Side-chain substitutions in a nanobody against a surface layer protein

The target is a surface layer protein A domain-containing protein from Lactobacillaceae, or possibly one domain of it.

Target sequence: MLKNDFGKLPNGSWVYLNNNGDAVTGEQTIRGKKMCFMSDGIQVKGKSALGNDGKYHYYDANSGIRLS

Starting nanobody sequence: EVQLLESGGGEVQPGGSLRLSCAASGFTFSDYIMSWYRQAPGKQREWVSTILRGGTTYYAESVKGRFTISRDNAKNTLYLQMSSLRAEDTAVYYCAKVVRFPTPGSSEGEMDVYWGQGTLVTVKP

All structures, and all verdicts on whether a change helps, harms or preserves binding, are computed rather than measured.

The first mutant changes Arg100 to Lys and Phe101 to Leu in the binder's CDR3 (numbered sequentially along the chain), and predicted binding is improved. Leu101 keeps the phenylalanine's contacts with target Leu2 and Gly7 but not Leu17, while Lys100 grazes Leu2 where arginine had no stable partner. Binder Arg53 also loses target Met1, and binder Tyr58 loses target Val15. These contacts do not explain the gain, and neither substitution can be credited alone. Both enter the template, the best design so far, on which each new mutant is built.

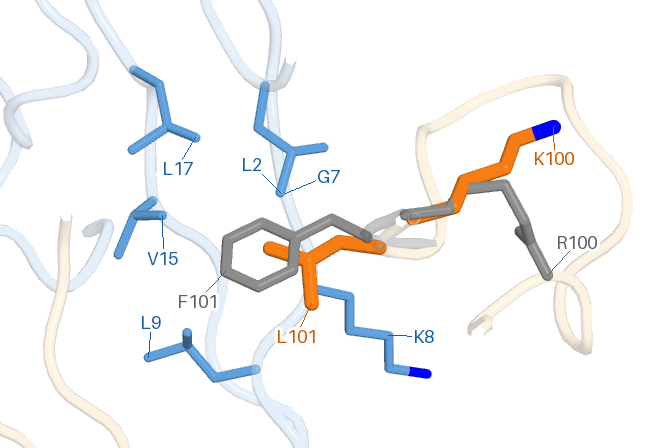
Arg100 to Lys and Phe101 to Leu near target Leu2, Gly7 and Leu17, with old side chains gray, new ones orange and target residues blue. In every panel, a dashed line is a polar contact in that particular model; the description keeps to bonds found in a majority of the models.

Pro104 to Asn, in CDR3, is predicted to be damaging. Either residue lies against target Phe6 and Trp14, and binder Thr103 even gains a contact with target Asp5. Proline's rigid, nonpolar ring probably suits this aromatic patch better than a polar amide does, and the template keeps it.

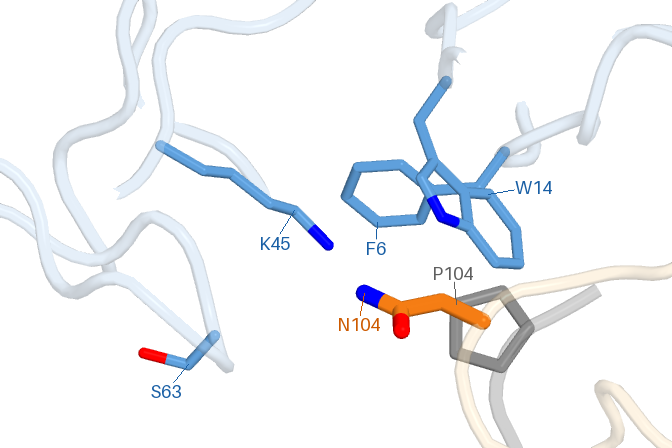
Pro104 to Asn beside target Phe6 and Trp14.

With Val99 to Asp, predicted binding is essentially unchanged. This CDR3 position only brushes target Leu2 with either side chain, so there seems to be little hydrophobic contact to lose. Valine stays.

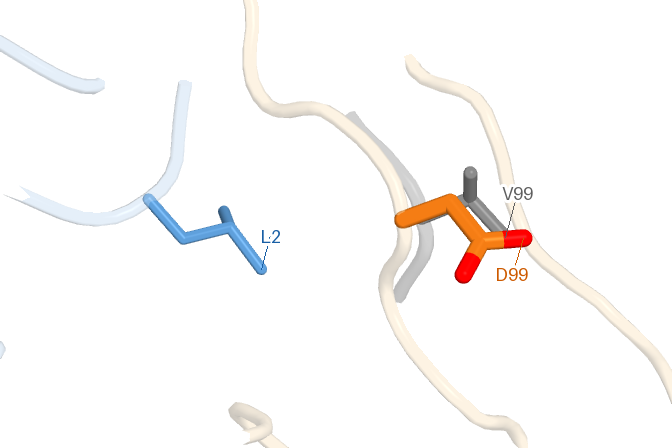
Val99 to Asp near target Leu2.

Thr56 to Asn, in CDR2, is favored by the calculation. Threonine hardly reaches target Asp40, whereas asparagine hydrogen bonds to its backbone. Nearby, binder Arg53 gains contacts with target Met1 and Asn20 and a salt bridge to Asp22, although binder Leu52 loses its packing against target Ala23. The added polar bonds plausibly account for the gain, and Asn56 joins the template.

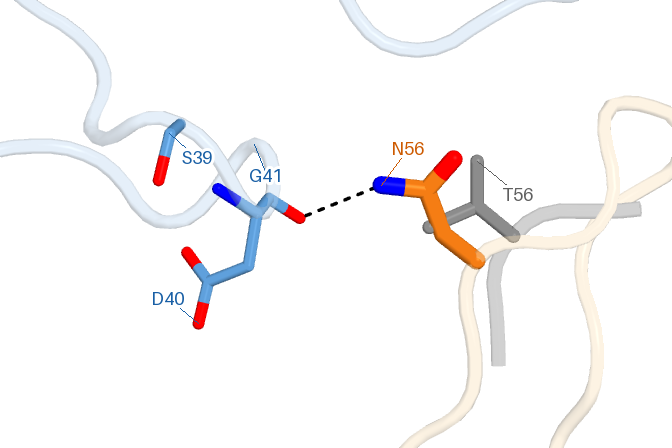
Thr56 to Asn beside target Ser39, Asp40 and Gly41.

Glu108 to Asp, in CDR3, is predicted to be tolerated, without benefit. Glutamate forms a salt bridge with target Lys8, and the shorter aspartate finds no lasting partner, which suggests that the bridge contributes little. The template keeps Glu108.

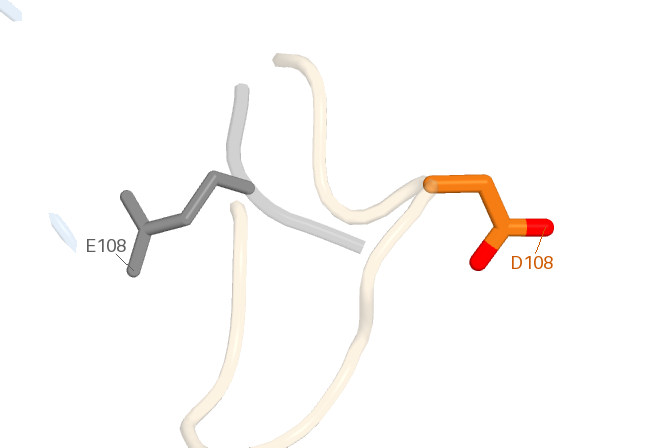
Glu108 to Asp, with the old binder laid onto the new pose and no target residue close enough to draw.

Changing Met111 to Pro, also in CDR3, gives a mutant that ranks higher. Both residues rest against target Pro10, so the contacts offer no clear reason. Proline may stiffen the loop in a useful shape while preserving the nonpolar contact. Pro111 is carried forward.

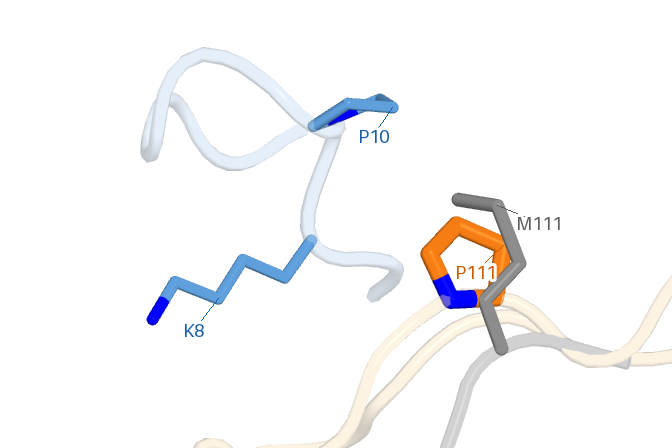
Met111 to Pro near target Lys8 and Pro10.

Leu101 to Ile sharply reduces predicted binding. Isoleucine still meets target Leu2 and Gly7, but the salt bridge from binder Arg53 to target Asp22 disappears. Branching closer to the backbone may fit this spot poorly and shift the binder enough to disturb CDR2. Leucine is retained.

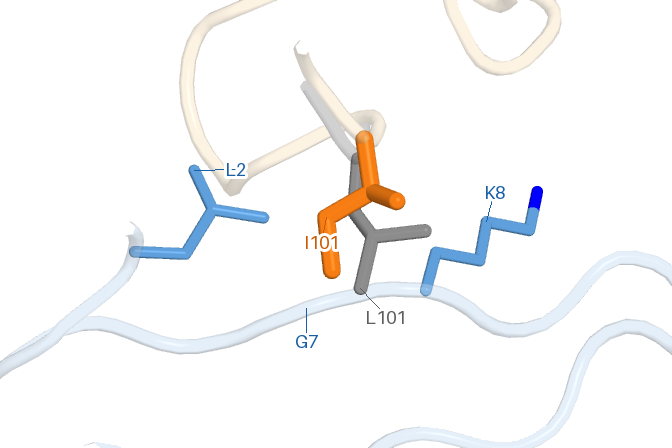
Leu101 to Ile beside target Leu2, Gly7 and Lys8.

Arg53 to Tyr, in CDR2, is strongly disfavored by the calculation. Arginine lies against target Met1 and Gly21, hydrogen bonds to the Asn20 backbone and pairs with Asp22. Tyrosine keeps the packing and adds contact with target Leu2, including a backbone hydrogen bond, but gives up both of arginine's polar links. Binder Asp31 also loses target Met1, and binder Asn56 loses its bond to target Asp40. A neutral ring apparently cannot replace a long, positive side chain here, so Arg53 stays.

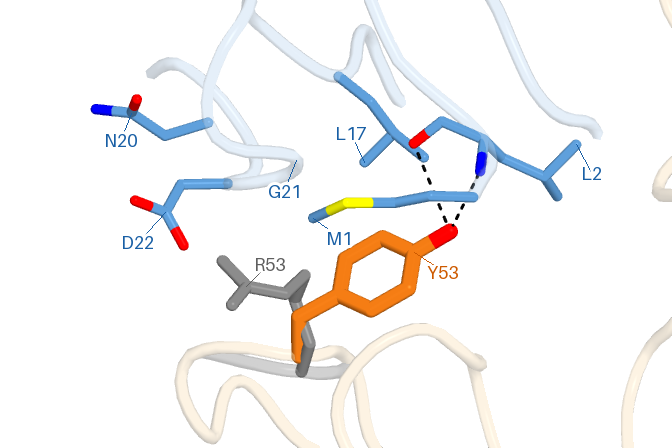
Arg53 to Tyr among target Met1, Leu2, Asn20, Gly21 and Asp22.

The Val99 to Glu mutant ranks about level with the template and is not adopted. Like valine and aspartate, glutamate only skims target Leu2, consistent with a peripheral position that accepts a negative charge.

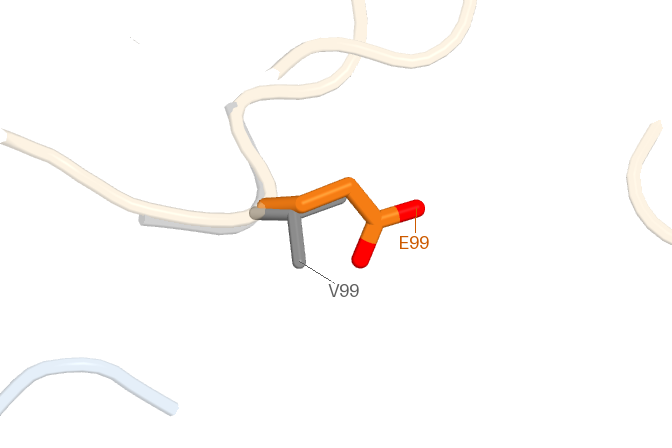
Val99 to Glu, with no target residue near enough to draw.

Leu101 to Lys is predicted to be severely damaging. Leucine sits against target Leu2 and Gly7, whereas the lysine mutant cannot be placed reliably on the target, leaving its contacts unknown. A likely cause is the cost of bringing a charge into a nonpolar contact. Leu101 remains.

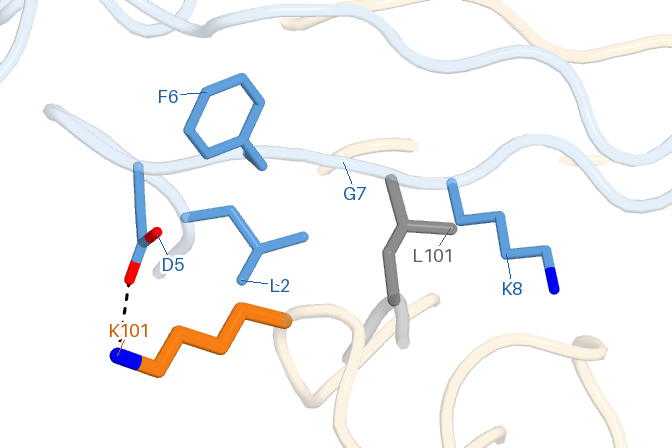
Leu101 to Lys, with target Leu2, Asp5, Phe6, Gly7 and Lys8.

Combining Glu108 to Asp with Gly109 to Asp leaves predicted binding about the same. In the current template neither CDR3 position holds a steady contact with the target, and neither aspartate makes one. The pair is set aside.

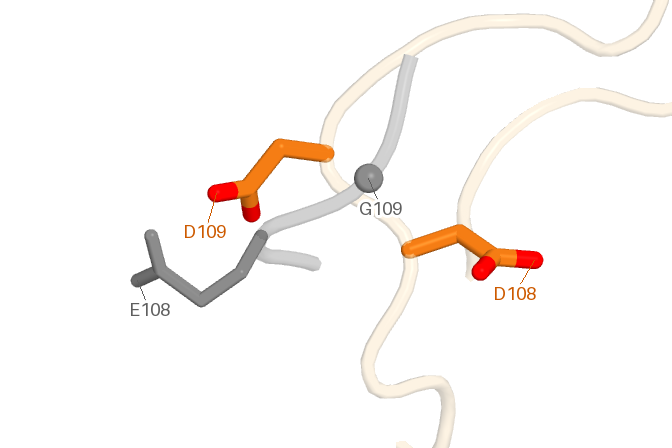
Glu108 to Asp and Gly109 to Asp, with no target residue within drawing range.

On its own, Gly109 to Asp is predicted to be neutral. The aspartate forms a salt bridge with target Lys8 where glycine had no partner. As at position 108, pairing with this lysine seems worth little, perhaps because water competes for the charges. Glycine stays.

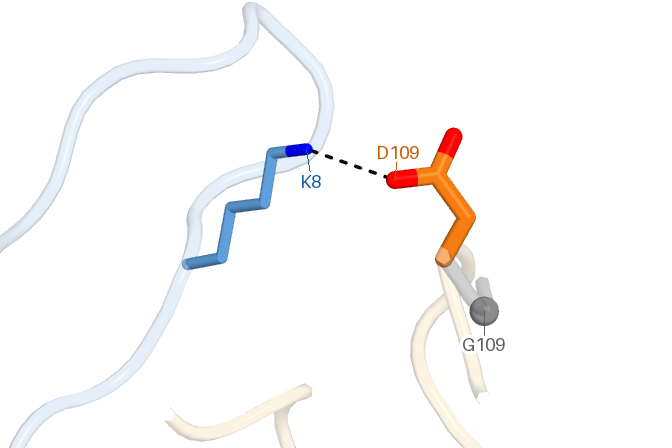
Gly109 to Asp beside target Lys8.

Gly54 to Ala, in CDR2, is neither favored nor disfavored by the calculation. Both residues make only glancing contact with target Asp22. There appears to be room for a methyl group but little for it to gain, and the template is unchanged.

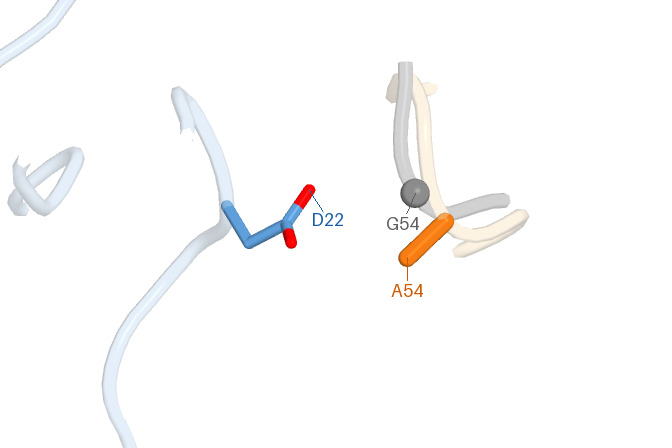
Gly54 to Ala near target Asp22.

Asp112 to Ser makes no appreciable difference to predicted binding and is not kept. Neither side chain engages the target steadily from this part of CDR3, which probably explains why the charge is dispensable.

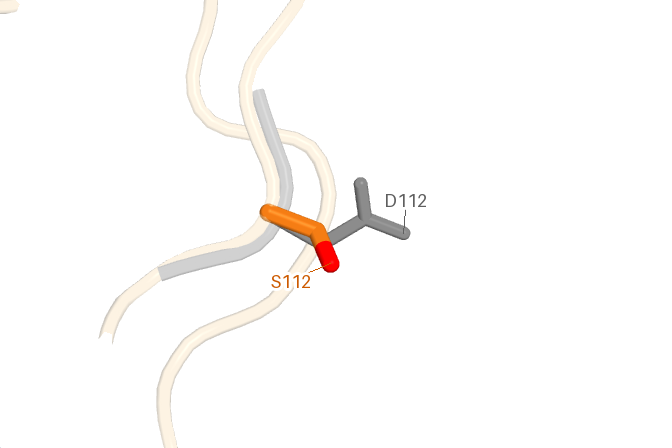
Asp112 to Ser, with no target residue close enough to show.

A mutant carrying Leu52 to Tyr and Tyr58 to Phe, both in CDR2, ranks far lower. In the template, Leu52 lightly touches target Leu17 and Ala23, while Tyr58 lies on target Leu9 and Ile42 and hydrogen bonds to the Asp40 backbone. The mutant yields no trustworthy model of the complex. Extra bulk at 52, the missing hydroxyl at 58, or both could be responsible, and neither substitution is kept.

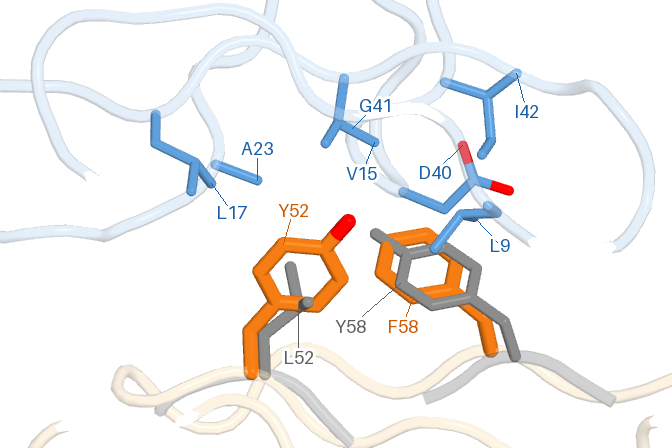
Leu52 to Tyr and Tyr58 to Phe, with target Leu9, Leu17, Ala23, Asp40 and Ile42.

Together, Gly109 to Asp and Asp112 to Ser are predicted to be tolerated, with no gain. Asp109 again pairs with target Lys8, and position 112 still has no stable contact. The pair behaves like its parts, and the template stands.

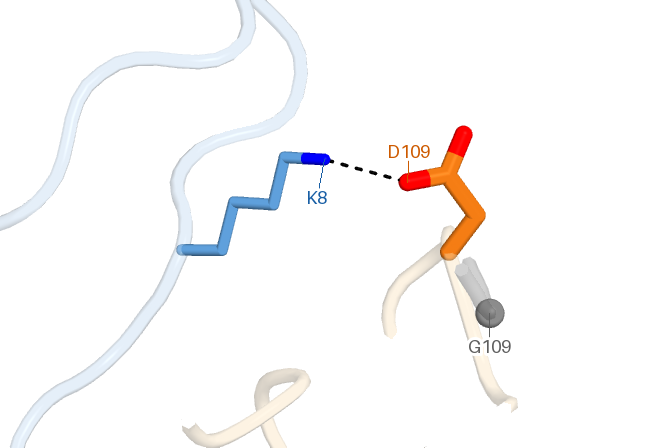
The Gly109 to Asp substitution of this pair, beside target Lys8.

For Leu52 to Trp, predicted binding is greatly reduced. Leucine's light contact with target Leu17 and Ala23 might suggest space to fill, yet the tryptophan mutant has no dependable bound arrangement. Both mutants with an aromatic residue here fare badly, which suggests that the space is too tight for a ring. Leu52 is retained.

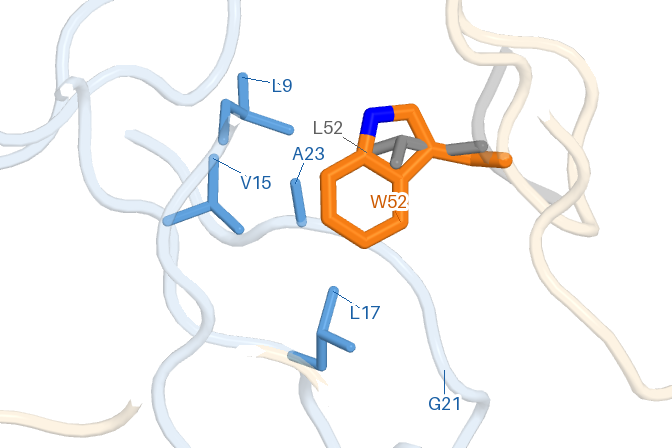
Leu52 to Trp, with target Leu9, Val15, Leu17, Gly21 and Ala23.

Ser107 to Asn, in CDR3, ranks about the same as the template. Serine makes a backbone hydrogen bond to target Lys8 and rests against Trp14, and asparagine holds neither contact. The contacts do not explain why this loss costs so little. Serine stays.

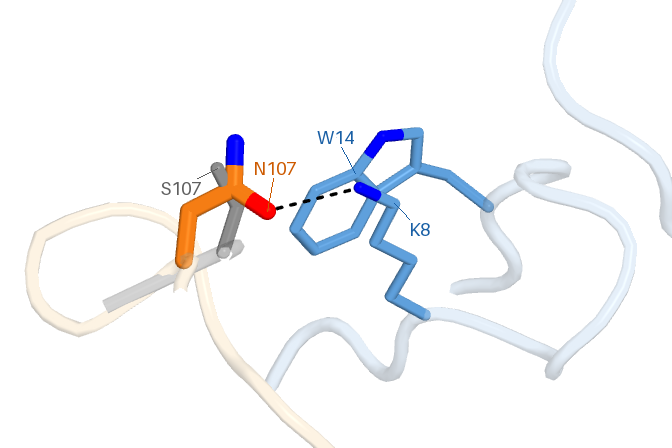
Ser107 to Asn near target Lys8 and Trp14.

The best design carries Thr56 to Asn, Arg100 to Lys, Phe101 to Leu and Met111 to Pro. It ranks far higher than the starting nanobody, and its interface is predicted with confidence.

Final sequence: EVQLLESGGGEVQPGGSLRLSCAASGFTFSDYIMSWYRQAPGKQREWVSTILRGGNTYYAESVKGRFTISRDNAKNTLYLQMSSLRAEDTAVYYCAKVVKLPTPGSSEGEPDVYWGQGTLVTVKP

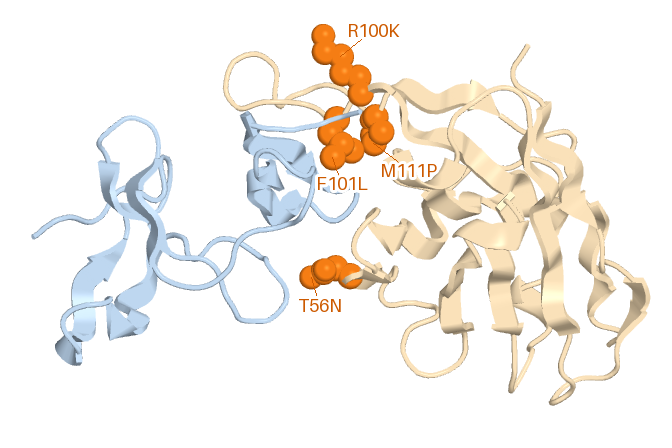
The whole final complex, with the target pale blue, the binder pale orange and the side chains that differ from the start as orange spheres.

Against this target, the predictions favor a CDR2 that makes polar bonds to the target's loops. That means a long, positive Arg53 reaching target Asp22 and the Asn20 backbone, and an amide at 56 bonding to the Asp40 backbone. Binder Tyr58 bonds to the same backbone and covers target Leu9 and Ile42, though it is never varied alone. Binder Asp31 on target Met1 and framework Trp47 on target Pro10 and Asn11 also belong to the modelled interface, but are untested.

In CDR3, the predictions favor nonpolar side chains of particular shape: leucine at 101 against target Leu2 and Gly7, proline at 104 against Phe6 and Trp14, and proline at 111 against Pro10. Binder Pro102, also untested, pairs backbone to backbone with target Lys8.

The calculation argues against aromatic bulk at binder position 52, tyrosine at 53, isoleucine or lysine at 101, and asparagine at 104. The substitutions tried at 54, 99, 107, 108, 109 and 112 are predicted to be tolerated without benefit, and a salt bridge to target Lys8 brings no computed advantage.